# Designing a minibinder for a bacterial peptidase A2 domain-containing protein

Target sequence: MRPLTFPYISLHGKHPLPIIPLELKGPLGWKETMAYVDSGASFSIFSINEAHRLGIDYITGKEFMITVGDGSSIPVYLHRLSAKISRVSFKATIGFSPRLGVGFNLLGRKDVFERFDVTFSDSRRIVIFSPLAK

Starting binder sequence: NLKEKAKRAQKAKAMEFLYELLKQVIEEQKVKDKEILDTLAEAEKIYKSPDALSKESIKEFVEASRKLIDLLDLSEDTRFAARIFIRMLEE

Predicted structure:
């Protein structure tokens, strides 16, 4: 399958970031969203507003506490959802947190970096998702 | 209410992302076509306006963006990304 290539996007300045569009499926159907591709995040973490849009009661997920950079812990509620990046569909564990402190949803390593080789080319300002063999 | 604030925040992000994506493509391809440059300027004016997220402004921004998508030579993945941002604006 051909790799998926996304340009970095500049927000609020000259700092282009690997933010990509994707779709998640919940009880209300497929919903479009966007996320920062974060190789430093063990789990994908989305805001509870995203859970609401999907029709998911986020608190019904498995609670998992994640320690963040300042040593404090935030709750993340894990849900297994169908996801789609462009033409590639897969299942992914998505965490929702009422305390997501950054302005983006995060696309983390679990179920994503195991399924795709993810190439960040800062010099070319692109991120490439190369599907791995099943 | 909280539901409406979430929708507005999503639309603001989608509008910014779509504008920056199309602008970046135009700059990378060194586009000189007057119709394309004028259409990007229209989109920029709407995006930077204080009423950018009004129903009327979103409609005009989406129309300009669709015109740019049709006029530009976009890769499949870039076209997909632009269409996703448009759908987020229209939600």

All structures and binding effects described here come from computational prediction, not from measurement.

## Helix 1 and the loop after helix 4

Problem: In the binder, Q10 hydrogen-bonds to target R53, K13 contacts target M34 and G103, F17 lies against target I9, L11, I19 and M34, and E91 forms salt bridges with target K31 and R53. Is the combination Q10W, K13N, F17M and E91D predicted to enhance affinity, reduce it or leave it unchanged?

Solution: Predicted affinity is about unchanged, so the starting binder stays. M17 keeps the same hydrophobic partners, and N13 trades its G103 hydrogen bond for one to target H12. W10 loses its hydrogen bond and D91 the K31 bridge. Gains and losses may cancel.

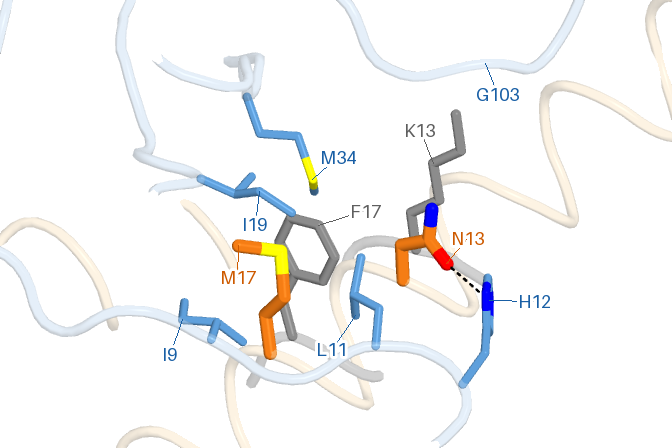
F17M and K13N near target I9, L11, H12 and M34, with old side chains gray, new ones orange and target residues blue. Dashes in these pictures mark polar contacts in a single prediction; only those that persist from model to model count as bonds in the text.

## Helix 4 and the surface around target P21

Problem: Binder F80 rests on target S86. For modelled binding, is F80Y an improvement or a regression?

Solution: A large predicted improvement, making this the best design so far. Y80 contacts target F6, P21, I85 and S86, and hydrogen-bonds to E23 and the S86 backbone. The added hydroxyl probably anchors the ring where it can pack more fully.

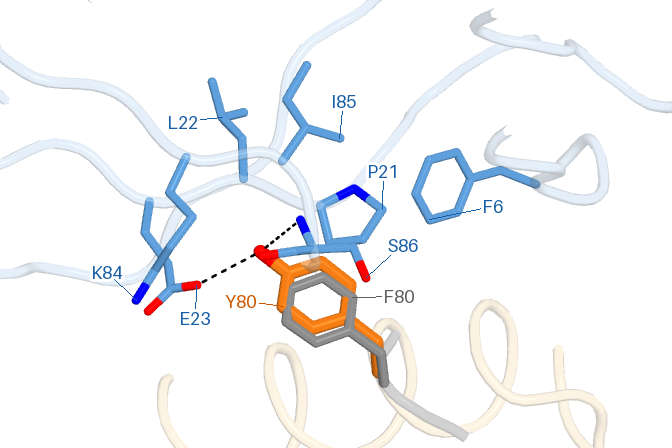
F80Y with target F6, P21, E23, I85 and S86.

Problem: Binder I84 touches target P21, E23 and E32, F85 touches target I9 and M34, and binder R87 pairs with target E32. Can I84V, F85H and R87T together out-bind the best design so far in the model?

Solution: No, they are predicted to fall far short. V84 loses E23, H85 loses I9, and T87 cannot form the salt bridge. Smaller or more polar side chains probably cover this surface less well.

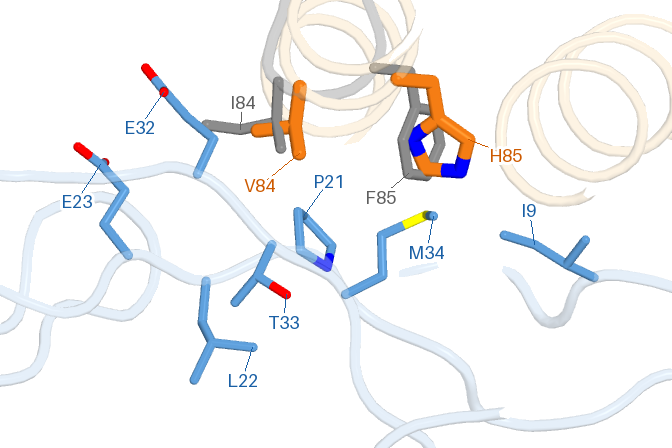
I84V and F85H with target I9, P21, E23, E32 and M34.

Problem: Binder Y80 packs and hydrogen-bonds around target S86, while binder R87 bridges to target E32. How would you categorise the predicted effect of Y80N with R87Y?

Solution: Strongly affinity-reducing in the prediction. The model cannot place the binder reliably, so there are no new contacts to interpret. Losing the ring at 80 is a plausible cause, although R87Y may contribute.

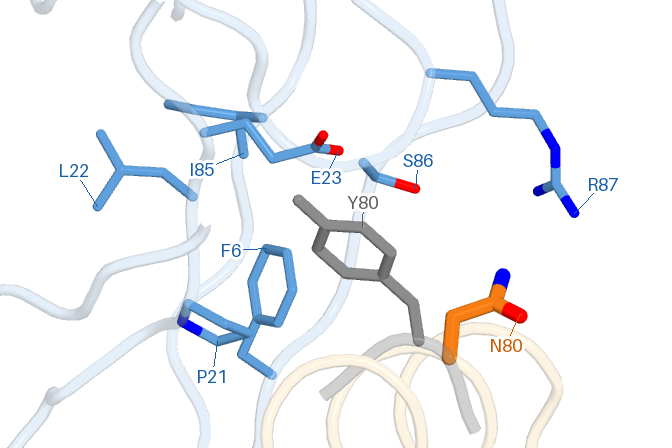
Y80N with target F6, P21, E23 and S86.

Problem: Binder Q10 hydrogen-bonds to target R53, I84 sits on target P21, E23 and E32, and binder R87 pairs with target E32. Do Q10L, I84M and R87K make for a predicted improvement or a regression?

Solution: An improvement in modelled binding, and all three are carried forward. M84 additionally reaches target L22, while L10 and K87 keep their packing without the polar bonds. Binder L2 and A6 gain contacts with target H52 and R53, respectively. Better packing may outweigh the lost bonds, which include the one from Y80 to target E23.

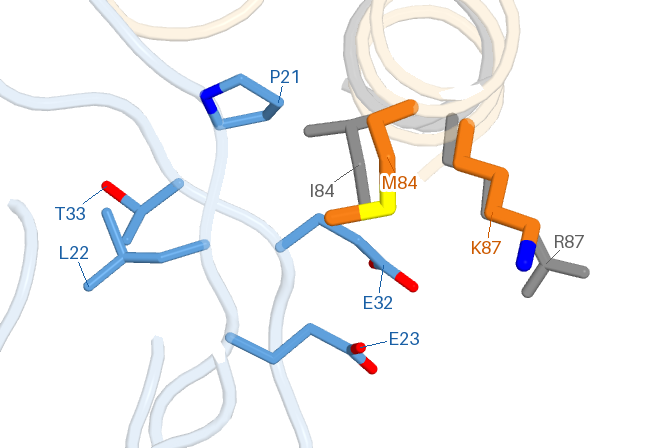
I84M and R87K with target P21, L22, E23 and E32.

## Helix 1 from target H52 to the L11 loop

Problem: Binder A6 touches target N49 and R53, L10 touches target R53, E28 bridges to target R125, and Y80 lies on target F6 and S86. Is a design with A6I, L10F, E28S and Y80L expected to out-bind the best design so far?

Solution: No, its predicted binding is much weaker. F10 adds target N49 and E50, but I6 exchanges R53 for H52, S28 loses the bridge, and L80 keeps only S86. Given the earlier value of tyrosine at 80, its removal is a likely contributor.

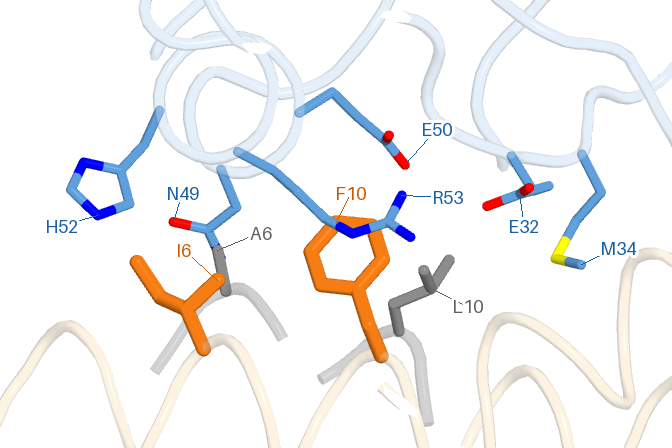
L10F and A6I with target N49, E50, H52 and R53.

Problem: Binder A6 contacts target N49 and R53, E16 lies on target L11 and hydrogen-bonds to H12, and E28 pairs with target R125. Are A6V, E16L and E28D together predicted to be affinity-enhancing, reducing or neutral?

Solution: Affinity-reducing, by a wide computed margin. D28 preserves the bridge, but L16 cannot hydrogen-bond to H12 and V6 loses R53. Binder L2 also leaves target H52, suggesting that a branched residue at 6 may unseat this end of the helix.

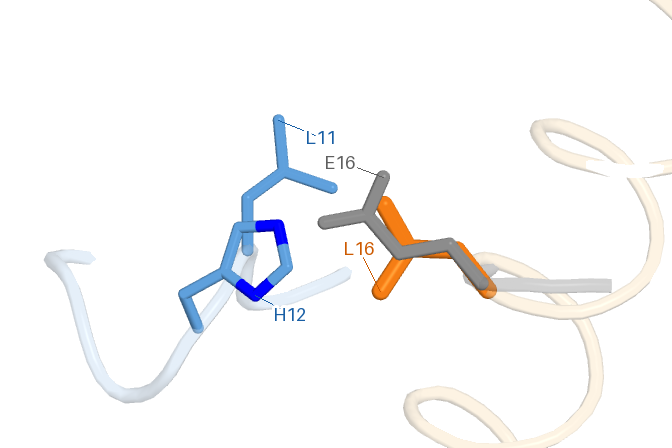
E16L with target L11 and H12.

Problem: Binder K13 lies against target M34 and hydrogen-bonds to the G103 backbone. Does K13D improve or worsen predicted binding?

Solution: It is a large predicted regression. D13 only grazes target L11, H12 and M34. Aspartate lacks lysine's reach and cannot donate a hydrogen bond. The similarly short asparagine appeared in a design that tied, so charge or the missing donor may matter more than length.

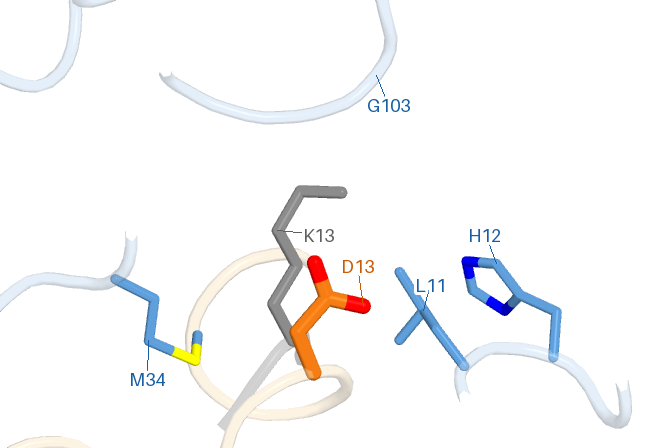
K13D with target L11, H12, M34 and G103.

Problem: Binder L2 and K3 both touch target H52. Can L2P with K3R out-bind the best design so far in the model?

Solution: Yes, predicted binding improves, and both mutations stay. P2 keeps H52, while R3 spreads across target L28, H52 and R53. Arginine's broad tip may add packing, and proline is often comfortable at the start of a helix. Their contributions cannot be separated.

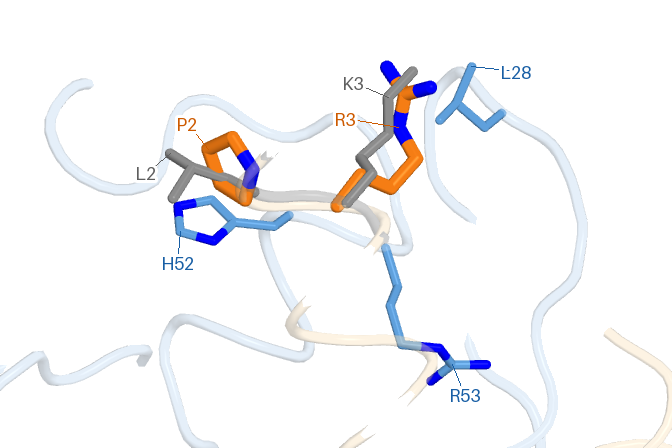
K3R and L2P with target L28, H52 and R53.

Problem: Binder L10 rests on target R53, and E20 on target S10 and L11. Which way do L10E and E20Y move predicted affinity, if at all?

Solution: They reduce predicted affinity. Y20 trades S10 for packing and a hydrogen bond with target H12. E10 still touches R53, but sits close to the negatively charged target E50, and that repulsion may outweigh any gain.

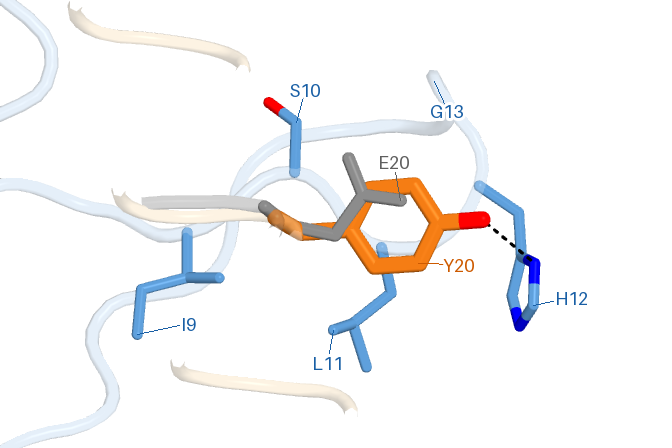
E20Y with target S10, L11 and H12.

Problem: Binder A6 touches target N49 and R53, E16 hydrogen-bonds to target H12, E20 touches target S10 and L11, and E76 bridges to target R2. Is the set A6D, E16A, E20Q and E76N a modelled improvement or a regression?

Solution: A large regression in modelled binding. D6 keeps only N49, A16 loses the hydrogen bond, Q20 shifts to target I9, and N76 scarcely reaches R2. New salt bridges elsewhere apparently cannot make up for these scattered losses.

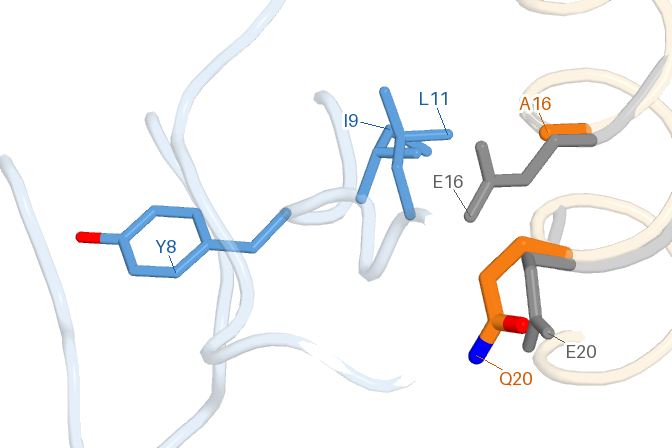
E20Q and E16A with target Y8, I9 and L11, the old binder overlaid on the new pose.

## Both helices and the target's N-terminal stretch

Problem: Binder E20 contacts target S10 and L11, and A81 contacts target P21. Can E20R with A81G beat the best design so far in predicted binding?

Solution: No, the prediction puts it far behind. R20 keeps only L11, G81 hardly meets P21, and the start of helix 1 loses several contacts. Glycine removes packing surface and may also destabilise helix 4.

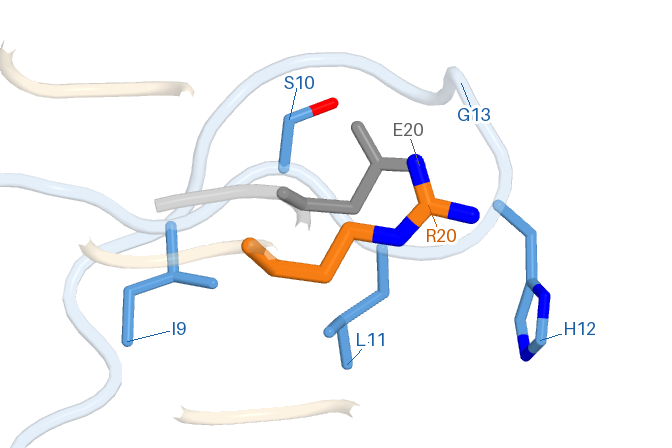
E20R with target I9, S10, L11 and H12.

Problem: Binder Q24 hydrogen-bonds to the backbone of target Y8 and S10, and E91 bridges to target K31 and R53. How should Q24M with E91W be categorised for predicted affinity?

Solution: The computed effect is strongly affinity-reducing. M24 merely brushes target P7 and Y8, and W91 lies against R53 with neither bridge. Hydrophobic side chains seem poor substitutes where the target offers backbone groups and positive charges.

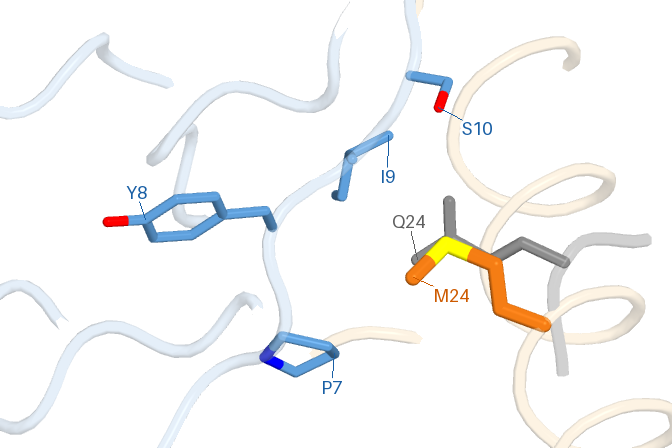
Q24M with target P7, Y8, I9 and S10.

## Helix 1 beside target N49 and M34

Problem: Binder A6 sits against target N49 and R53, while A14 has only a marginal contact with target M34. Are A6G and A14S a predicted step forward or back?

Solution: A step back in predicted binding. G6 nearly loses both partners, S14 gains nothing, and binder E91 loses its bridge to target K31. Both replacements favor a helix less than alanine does, which may add to the cost.

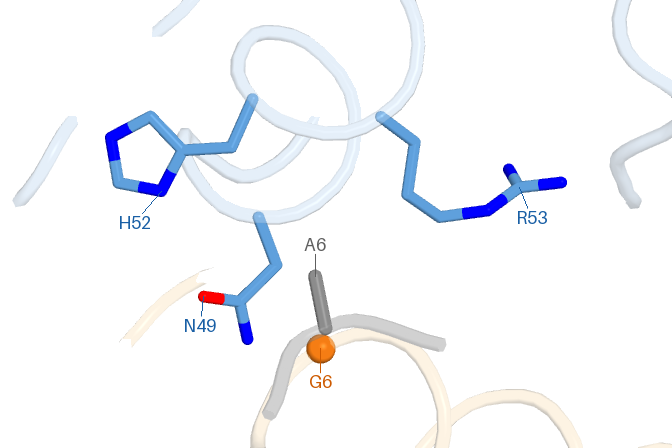
A6G with target N49, H52 and R53.

Problem: Binder P2 touches target H52, L10 touches target R53, and F85 touches target I9 and M34. Would P2I, L10Y and F85L be expected to out-bind the best design so far?

Solution: No, modelled binding is far weaker. I2 makes no lasting contact, Y10 adds no partner, and binder R3 and A6 lose packing. L85 loses I9, as histidine did, suggesting that phenylalanine is better shaped to span I9 and M34.

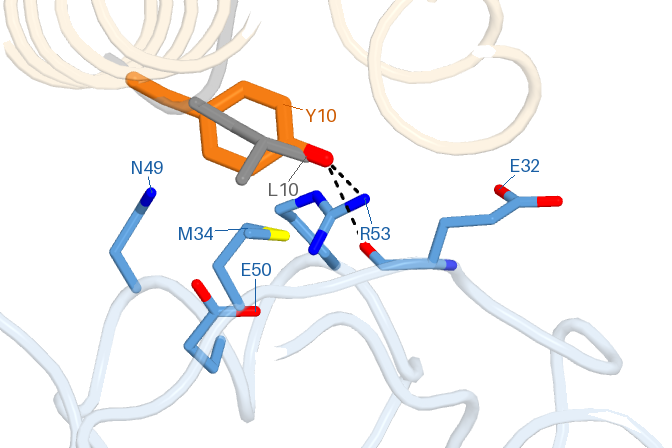
L10Y with target M34, N49, E50 and R53.

## Helix 4 beside target R2

Problem: Binder E76 and D77 both bridge to target R2. D77 also lies along target L4, T5 and F6, hydrogen-bonding to the T5 backbone. Are E76K and D77F predicted to enhance affinity, reduce it or be neutral?

Solution: They sharply reduce predicted affinity. Both bridges disappear, and K76 brings positive charge near target R2 and R87. F77 retains L4 and T5 but not the hydrogen bond. This basic patch probably needs acidic partners.

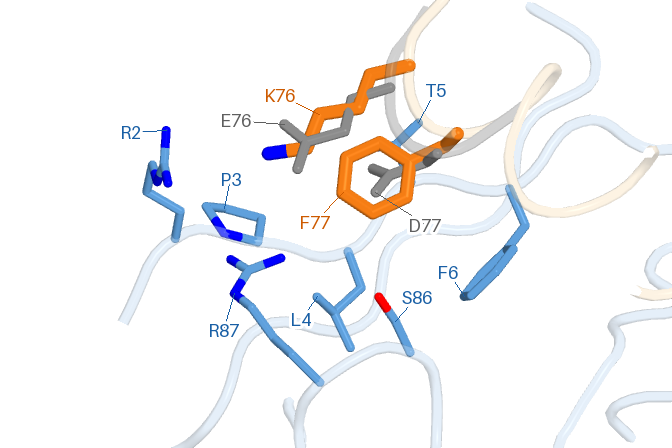
D77F and E76K with target R2, L4, T5, F6 and R87.

## The hydrophobic patch around target I9

Problem: Binder F17 contacts target I9, L11, I19, M34 and F104, and A81 contacts target P21. Binder Y19 and R66 have no consistent target partners. Do F17V, Y19F, R66E and A81M amount to a predicted improvement or a regression?

Solution: An improvement in predicted binding, and all four are carried forward. V17 keeps I9, M34 and F104, while M81 reaches F6, P7, I9 and P21. Shrinking 17 while enlarging 81 may let the helices share this patch better. F19 and E66 remain out of steady contact, so contacts cannot explain any part they play.

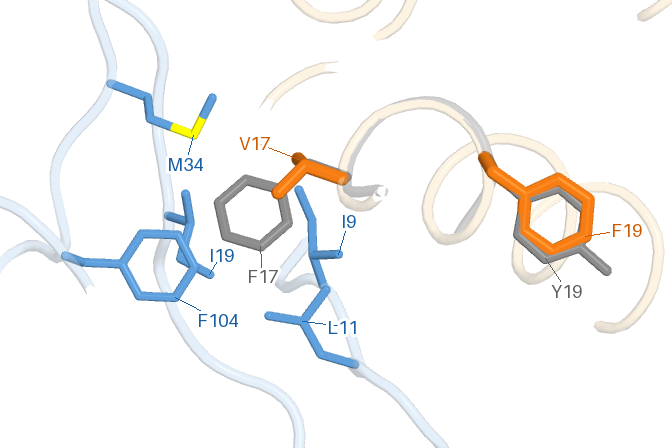
F17V and Y19F with target I9, L11, I19, M34 and F104.

Problem: Binder A14 grazes target M34, L21 packs against target I9, E28 grazes target R125, and E76 bridges to target R2. Can A14Q, L21M, E28L and E76H out-bind the best design so far in the model?

Solution: No, they fall far short in the prediction. Q14 and M21 add no partners, L28 loses R125, and H76 makes a hydrogen bond in place of the bridge. The lost charge pair may matter, as may contacts lost at the start of helix 1.

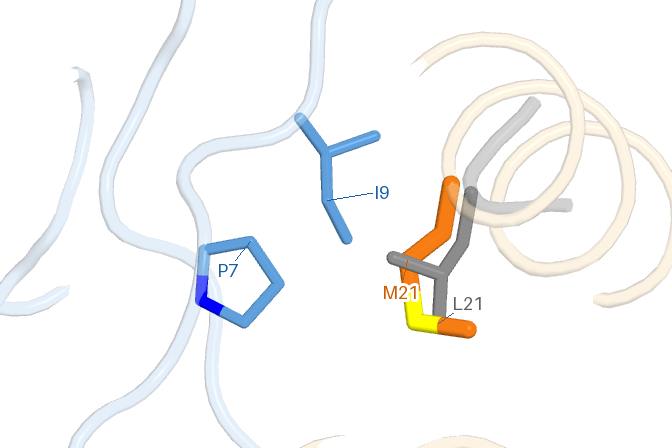
L21M with target P7 and I9.

## What the target wants from a binder

The best design overall carries L2P, K3R, Q10L, F17V, Y19F, R66E, F80Y, A81M, I84M and R87K. It has a confidently modelled interface and is predicted to bind far better than the starting binder.

Final binder sequence: NPREKAKRALKAKAMEVLFELLKQVIEEQKVKDKEILDTLAEAEKIYKSPDALSKESIKEFVEASEKLIDLLDLSEDTRYMARMFIKMLEE

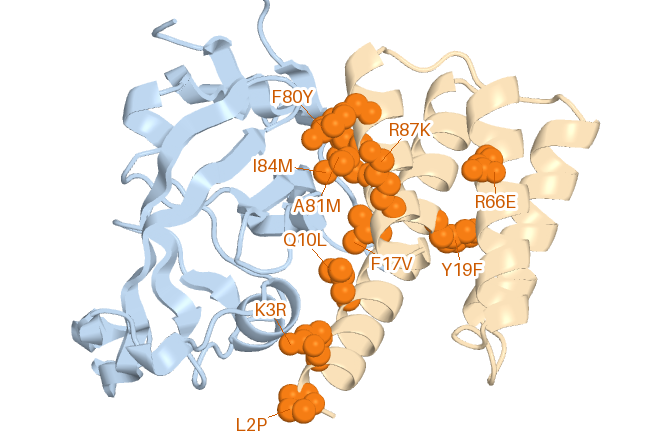
The final complex, with the target pale blue, the binder pale orange and side chains that differ from the start as orange spheres.

The predictions favor a hydrophobic centre, with binder V17, L21, M81, M84, F85 and M88 covering the surface around target I9, P21 and M34. Beside it, they favor tyrosine at binder 80, whose ring lies on target F6 and P21 and whose hydroxyl can reach the S86 backbone. At the start of helix 1, binder P2, R3, a small A6 and L10 suit the region around target H52 and R53.

Around the edge, the predictions favor matched polar groups: acids at binder 76 and 77 for target R2, and at 91 for target K31 and R53. Binder K13, E16 and Q24 supply hydrogen bonds to target G103, H12 and the Y8 and S10 backbone, respectively.

They disfavor aspartate at binder 13, an acid at 10, a positive charge at 76, glycine at 6 or 81, branched residues at 6, and smaller residues at 80 or 85. Only F80Y and K13D are tested alone, so the other preferences are inferences from combined mutations.